# Substitutions in a minibinder against a Catalimonadaceae STAS/SEC14 domain-containing protein

The target was a STAS/SEC14 domain-containing protein from Catalimonadaceae.

Target sequence: MEYFKNEFAMINYLDDVKTVELVWKQTTNSQKYREIFAKGVEALEKYQISNWLSDTTDQGLVSPEDRKWLESHMIPTAVQKGLRNIAVLVSKDVFKKYYVDSVRKHVEKSHLCMQYFDKREDAIQWLNEINNARLAQSA

Starting binder sequence: SEEQFRRVREEQENFARGRQRNLDLNQRLYDAGEITEAQYQAHLADINQTERIFEADVVAEKARIRAQ

Here is the predicted structure of the unmutated complex.
């Protein structure tokens, strides 16, 4: 279900895996970058969920200042709203994996699970496994 | 093994192509007036930092393979 869309990004709610999906389309300025993440956190809270999927395959450059803001402000805010698991969809681009790796290290220290995938179906399967494991523990 | 070293070389080649794509993107954005010179230089420094981190991992991985 589409939650938000503009020329820079699309935000979907994936009810079957209880996930907010953020799909980046191109490079954005700092204001738009931060507004789009705020919309994603709004969706986390609205749907009361803990899973996030970022599709960065078409994401452009992100400034060091915006990555620092993501690590120090946005991610803690999202955790406070219930975020626990982040799937990141990247192409087979080894450079891109390293380019965003600073966020991964911070997330792992924050009791979050973060995983990279190069295929969307593998990311969805991982989120399903997390959800199914939580149900099995509750039983 | 020689298979493990071949996989490292393939990752290095992939990394280099991705690095070049991002250098080209940064240049296109600057030439189009979509980013400032300060943003352009910040992106270059960031790309160079990314390469330093990757190269350190390559060195560590090669040492790990040789120790097997």
């Amino acid at each position: 279900m589409e939650y938000f869309k503009n020329e820079f990004a699309m935000i979907n709610y994936l009810d079957d895996v209880k996930t907010v999906e953020l799909v980046w389309k191109q490079t954005t300025n700092s204001q738009k970058y931060r507004e789009i993440f705020a919309k994603g956190v709004e969706a986390l809270e609205k749907y009361q969920i803990s899973n996030w999927l970022s599709d960065t395959t078409d994401q452009g450059l992100v400034s060091p200042e915006d990555r620092k803001w993501l690590e120090s402000h946005m991610i803690p805010t999202a955790v406070q709203k219930g975020l626990r698991n982040i799937a990141v969809l990247v192409s087979k681009d080894v450079f891109k994996k390293y380019y965003v790796d600073s966020v991964r290290k911070h997330v792992e220290k924050s009791h979050l699970c973060m995983q990279y995938f190069d295929k969307r179906e593998d990311a969805i399967q991982w989120l399903n496994e997390i959800n199914n494991a939580r149900l099995a523990q509750s039983a | 093994s020689e298979e493990q070293f071949r996989r490292v070389r393939e990752e290095q080649e992939n990394f280099a192509r991705g690095r070049q794509r991002n250098l080209d993107l940064n240049q296109r954005l600057y030439d189009a007036g979509e980013i400032t010179e300060a943003q352009y230089q910040a992106h270059l420094a960031d790309i160079n930092q990314t390469e330093r981190i990757f190269e350190a991992d390559v060195v560590a991985e090669k040492a790990r393979i040789r120790a097997q």

All structures and binding effects described here, however plausible, were computed rather than measured.

## N22→Y/H43→Y

In the starting binder, N22 on the first helix lay against target L61 and F95, and H43 on the second touched L61. Replacing both with tyrosine increased predicted affinity, and this candidate became the running best.

Y22 reached target G60, L61, F95 and Y99 and hydrogen-bonded to K96 and the Q59 backbone, while Y43 covered L61, V62 and S63. Large rings with polar tips probably suited this mix of hydrophobic side chains and exposed backbone, although their separate contributions were unresolved.

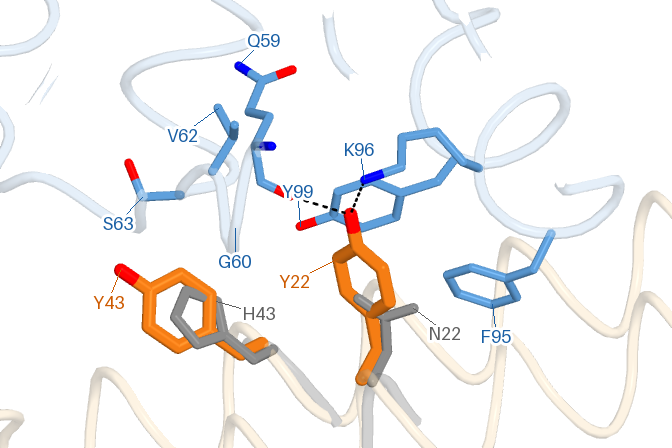
N22→Y/H43→Y near Q59, G60, V62, S63, F95 and K96, with old side chains gray, new ones orange and target residues blue. Here and below, any dashes link polar atoms that lie close in one sampled model; a bond that most other predictions lack is treated as absent in the text.

## N14→Y/D46→Y

Binder N14 hydrogen-bonded to the backbone of target K92 and V94, and D46 formed a salt bridge with target R67. Two tyrosines here were predicted to weaken binding greatly.

Y14 touched only target D93. Y46 spread over target S63, P64, R67 and Y99 and made hydrogen bonds, but carried no charge. The added surface apparently could not repay the loss of the original polar interactions.

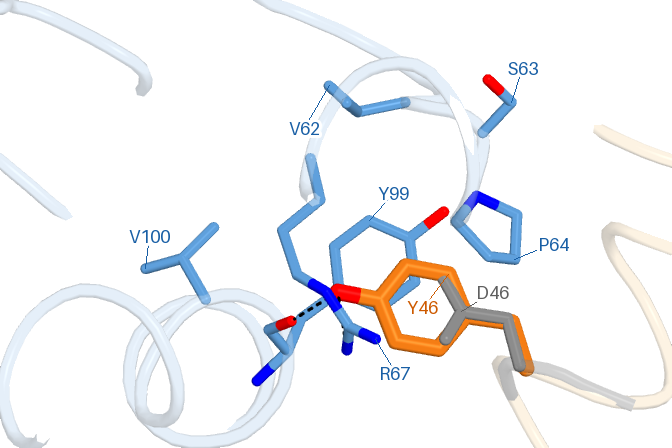
D46→Y beside target S63, P64, R67 and Y99.

## L25→F/D46→M

Binder L25 rested on target G60 and L61, while D46 paired with R67. With phenylalanine and methionine in their places, predicted affinity decreased.

F25 exchanged target G60 for T27, and M46 met P64 and Y99 without the salt bridge. Both replacements of D46 thus accompanied a decline, suggesting that its charge mattered, though neither was tested alone.

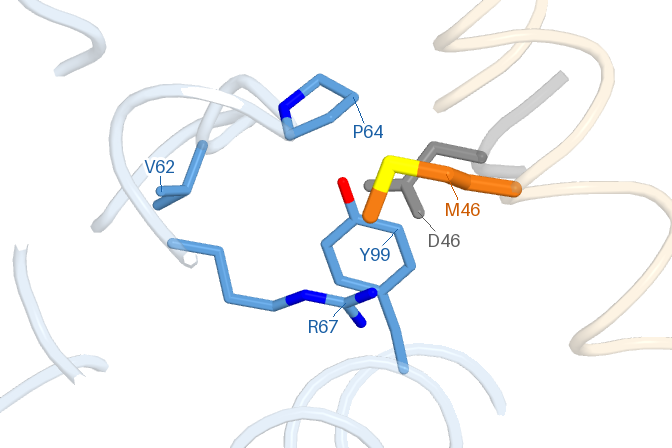
D46→M with target P64, R67 and Y99.

## R19→L/A42→E

Binder R19 lay against target F95, and A42 had no stable contact in the running best. This pair of substitutions was predicted to strengthen binding and was carried forward.

L19 kept the F95 contact, while E42 and the unchanged D46 both reached target P64. Leucine may have been the better partner for an aromatic ring, and the longer glutamate may have helped cover the proline.

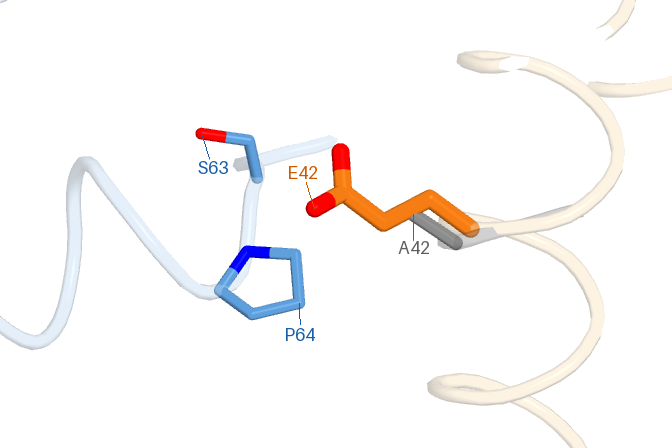
A42→E next to target S63 and P64.

## F15→Y/N26→S

Binder F15 sat among target V94, F95 and Y98, and N26 touched L61. Predicted affinity fell sharply for the candidate carrying tyrosine and serine.

Y15 lost target Y98, S26 only grazed L61, and binder Y22 lost both its hydrogen bonds. Either a hydroxyl in a hydrophobic cluster or reduced support beside L61 could have unsettled the first helix.

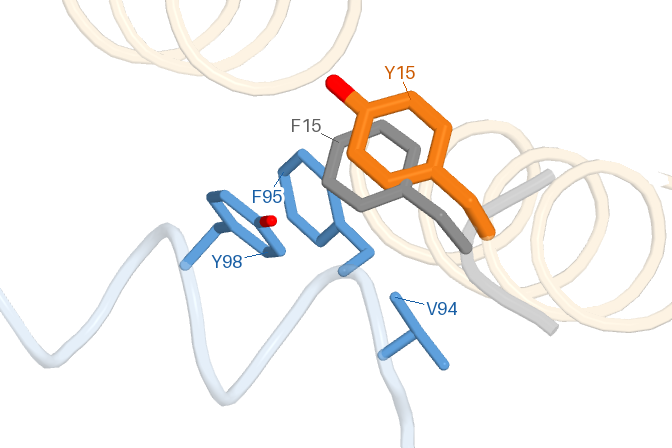
F15→Y among target V94, F95 and Y98.

## Q41→N/I47→L

Binder Q41 made no lasting target contact, whereas I47 touched target F95. These two conservative substitutions increased predicted affinity and gave a new running best.

L47 contacted both target F95 and Y99, although binder T50 lost Y99. Since N41 remained off the interface, a better fit of leucine's branching against the rings was the likelier explanation, but it was not isolated.

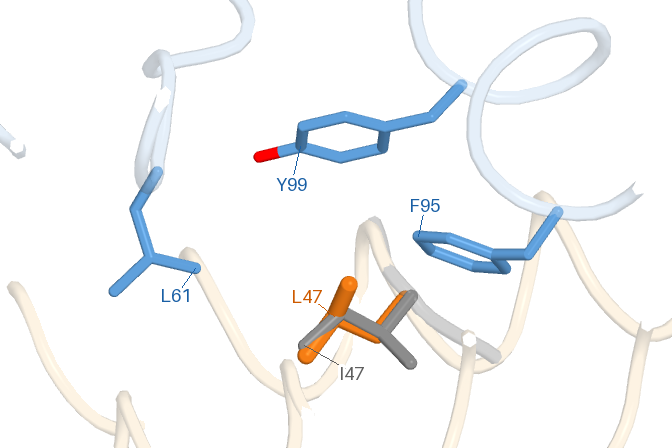
I47→L with target L61, F95 and Y99.

## E42→A/Y43→H

Binder E42 touched target P64, and Y43 lay along L61, V62 and S63. Restoring both starting residues was predicted to weaken binding substantially.

A42 scarcely reached P64, and H43 kept L61 and S63 but lost V62. The smaller side chains probably left this stretch of the target less well covered.

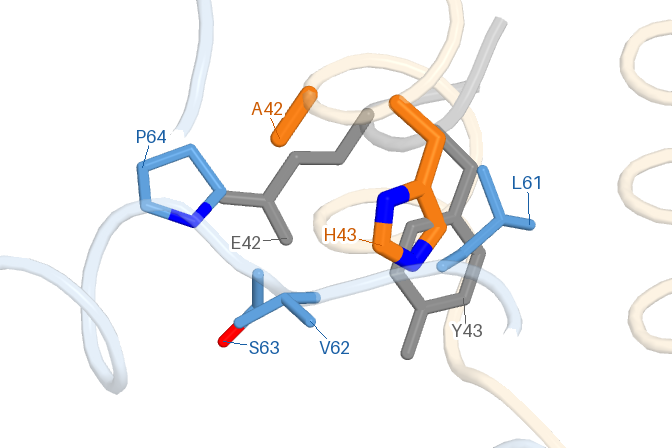
E42→A/Y43→H along target L61, V62, S63 and P64.

## L25→E/Q49→E

Binder L25 contacted target G60 and L61, while Q49 had no regular partner on the target. Glutamate at both positions left predicted affinity essentially unchanged, and the running best was retained.

E25 lost G60 but stayed against L61 and hydrogen-bonded to target T27, plausibly an even exchange. E49 made no steady contact.

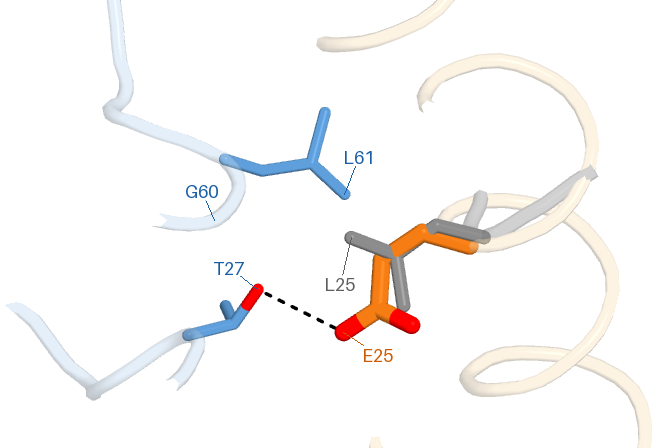
L25→E near target T27, G60 and L61.

## Y22→T/D57→H

Binder Y22 bridged the target's Q59–L61 loop and its F95, K96 and Y99, while D57 touched and hydrogen-bonded to Y98. A large decrease in predicted affinity followed their replacement.

H57 preserved both interactions with Y98, but T22 retained only F95. The loss of the bridging tyrosine was therefore the more probable cause.

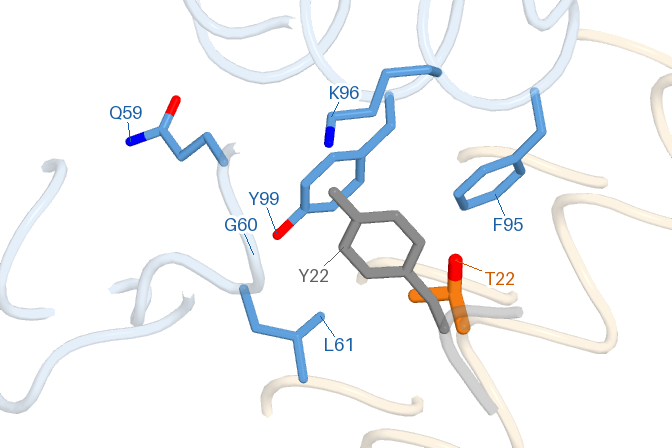
Y22→T with target Q59, G60, L61, F95, K96 and Y99.

## L25→E/E51→Q

Here the substitution of binder L25, the neighbor of target G60 and L61, was combined with one at E51, which lacked a stable contact. The candidate was predicted to bind about as well as the running best and was not adopted.

E25 again touched L61 and hydrogen-bonded to target T27, while Q51 stayed clear. Position 25 appeared to tolerate a charge on a side chain long enough to reach L61.

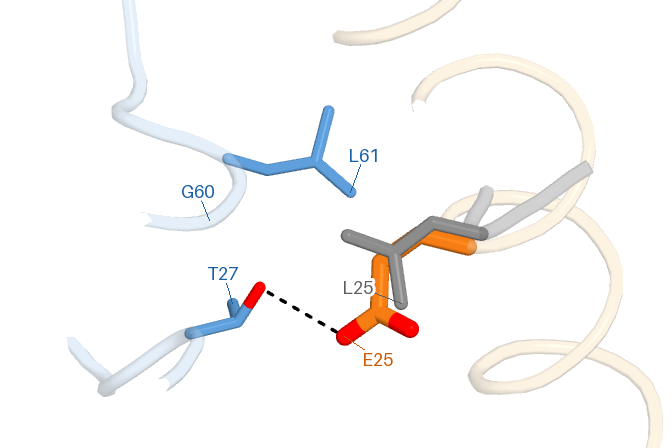
L25→E beside target T27, G60 and L61.

## N48→Y/Q49→E

Neither N48 nor Q49, on the binder's second helix, consistently touched the target. Their replacement had no appreciable effect on predicted affinity, so the running best stood.

Neither new residue engaged the target, which suggested that an aromatic ring offered little without a surface to meet.

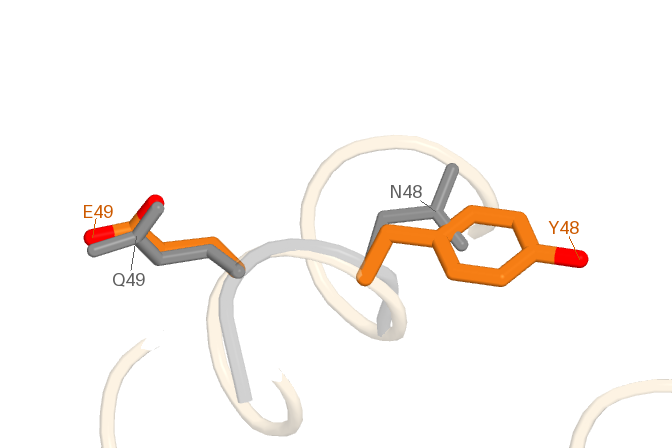
N48→Y/Q49→E, with no target residue near enough to be drawn.

## L25→S/L29→V

Binder L25 covered target G60 and L61, and L29 touched T27. Shortening both was predicted to weaken binding markedly.

V29 kept its contact, but S25 left G60 and L61 and merely brushed T27. Given the tolerance for glutamate, insufficient reach seemed a better explanation than polarity, though V29 may have contributed.

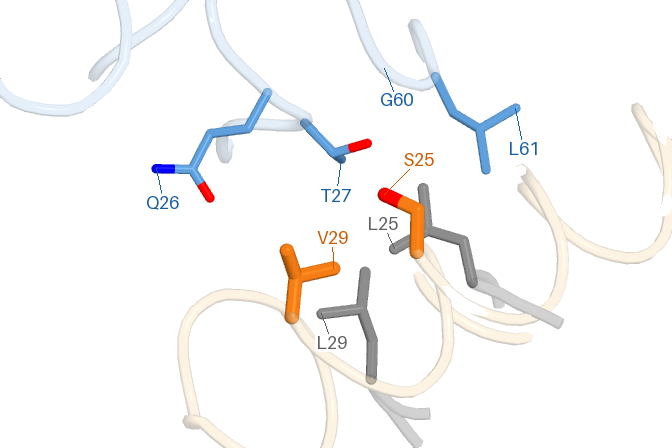
L25→S/L29→V near target Q26, T27, G60 and L61.

## L25→F/E42→R

This candidate altered binder L25, on target G60 and L61, together with E42, on target P64. Predicted affinity decreased steeply.

F25 kept both of leucine's contacts, and R42 traded P64 for a salt bridge with target E65. These contacts did not readily explain so large a decline, although both candidates containing F25 fared poorly.

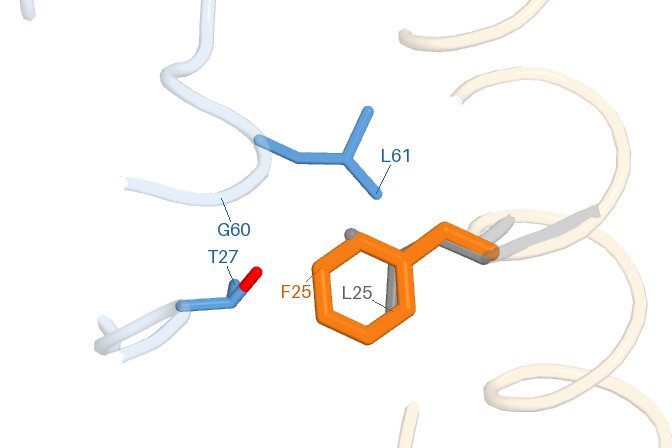
L25→F against target T27, G60 and L61.

## G18→S/E42→R

Binder G18 only skimmed target D93 and F95, while E42 contacted P64. With serine and arginine, predicted affinity stayed about level, and neither substitution was kept.

S18 hydrogen-bonded to D93 and touched F95, and R42 again paired with target E65. Either serine offset a cost of arginine, or arginine was tolerated and F25 had caused the preceding decline.

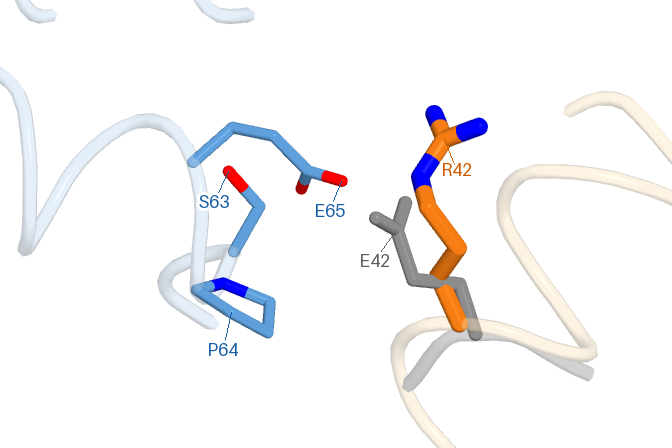
E42→R with target S63, P64 and E65.

## E42→A/E51→R

Binder E42 lay on target P64, and E51 had no persistent target contact. This combination was predicted to weaken binding.

A42 made only marginal contact with P64, and R51 found no partner. The result again pointed toward a longer side chain at position 42, although the charge reversal at 51 could also have mattered.

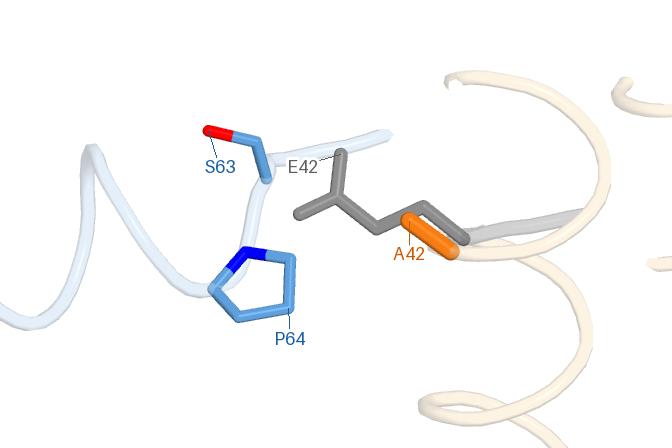
E42→A beside target S63 and P64.

## E11→D/F54→L

Binder E11 lightly touched target V94, whereas F54 spanned V94 and Y98. Predicted affinity dropped considerably with aspartate and leucine.

D11 made firmer contact with V94, but L54 reached only Y98. The phenyl ring was probably needed to cover both residues, though a cost from D11 could not be excluded.

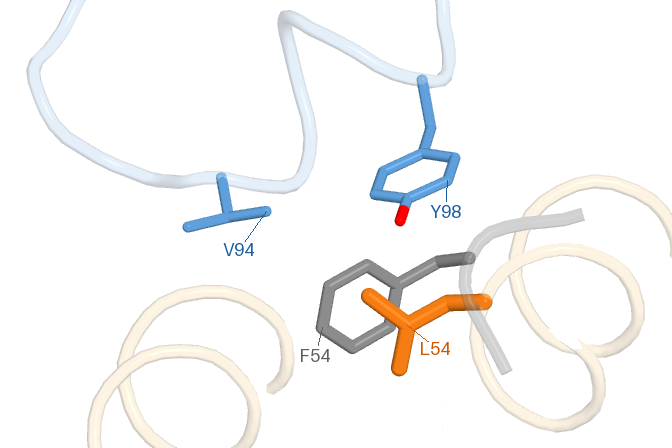
F54→L with target V94 and Y98.

## E11→D/Y43→E

Binder E11, at the margin of target V94, was substituted along with Y43, which followed target L61, V62 and S63. The candidate was predicted to weaken binding severely.

D11 again touched V94, and the binder shifted its pose. E43 met target P64, formed a salt bridge with R67 and hydrogen-bonded to Y99, while binder Y22 lost both hydrogen bonds. The new polar contacts seemingly could not replace the arrangement that the two tyrosines had supported.

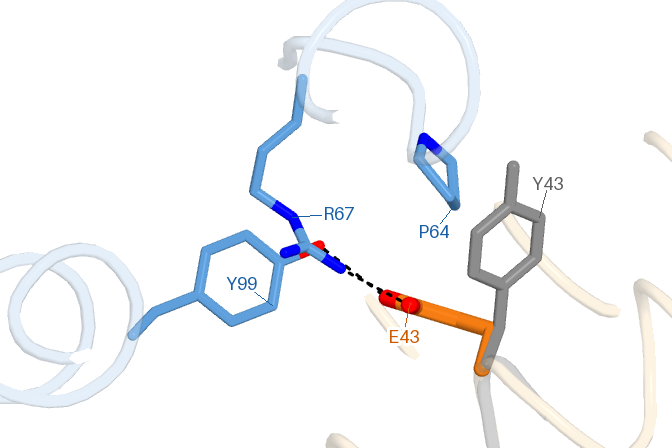
Y43→E near target P64, R67 and Y99, with the old binder superposed on the new pose.

## The final design and the target's preferences

The best design overall carried R19→L/N22→Y/Q41→N/A42→E/H43→Y/I47→L. Its predicted affinity was far higher than that of the starting binder, and its interface was modelled with confidence.

Final binder sequence: SEEQFRRVREEQENFARGLQRYLDLNQRLYDAGEITEAQYNEYLADLNQTERIFEADVVAEKARIRAQ

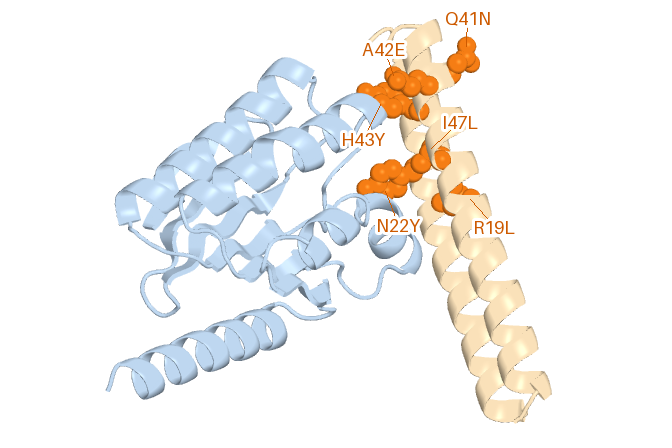
The final complex, with the target pale blue, the binder pale orange and side chains that differ from the start as orange spheres.

The predictions favored hydrophobic coverage of target V94, F95, Y98 and Y99, supplied by binder phenylalanines at 15 and 54 and leucines at 19 and 47. They also favored tyrosines at binder positions 22 and 43 along the target's Q59–S63 loop, with Y22 linking that loop to F95, K96 and Y99. Binder position 25 accepted leucine or glutamate against target L61, and position 42 appeared to prefer a long side chain near target P64.

Around this core, the favored designs kept binder N14 on the target backbone and D46 paired with target R67, along with the untested R21–D93 salt bridge and a hydrogen bond from position 57 to target Y98. Because substitutions came in pairs, individual assignments remained inferences. On that evidence, the predictions argued against shrinking binder residues 22, 25, 26, 42, 43 or 54, removing the charge at 46, or placing tyrosine at 14 or 15 or phenylalanine at 25, and they showed no gain from changes at 48, 49 or 51.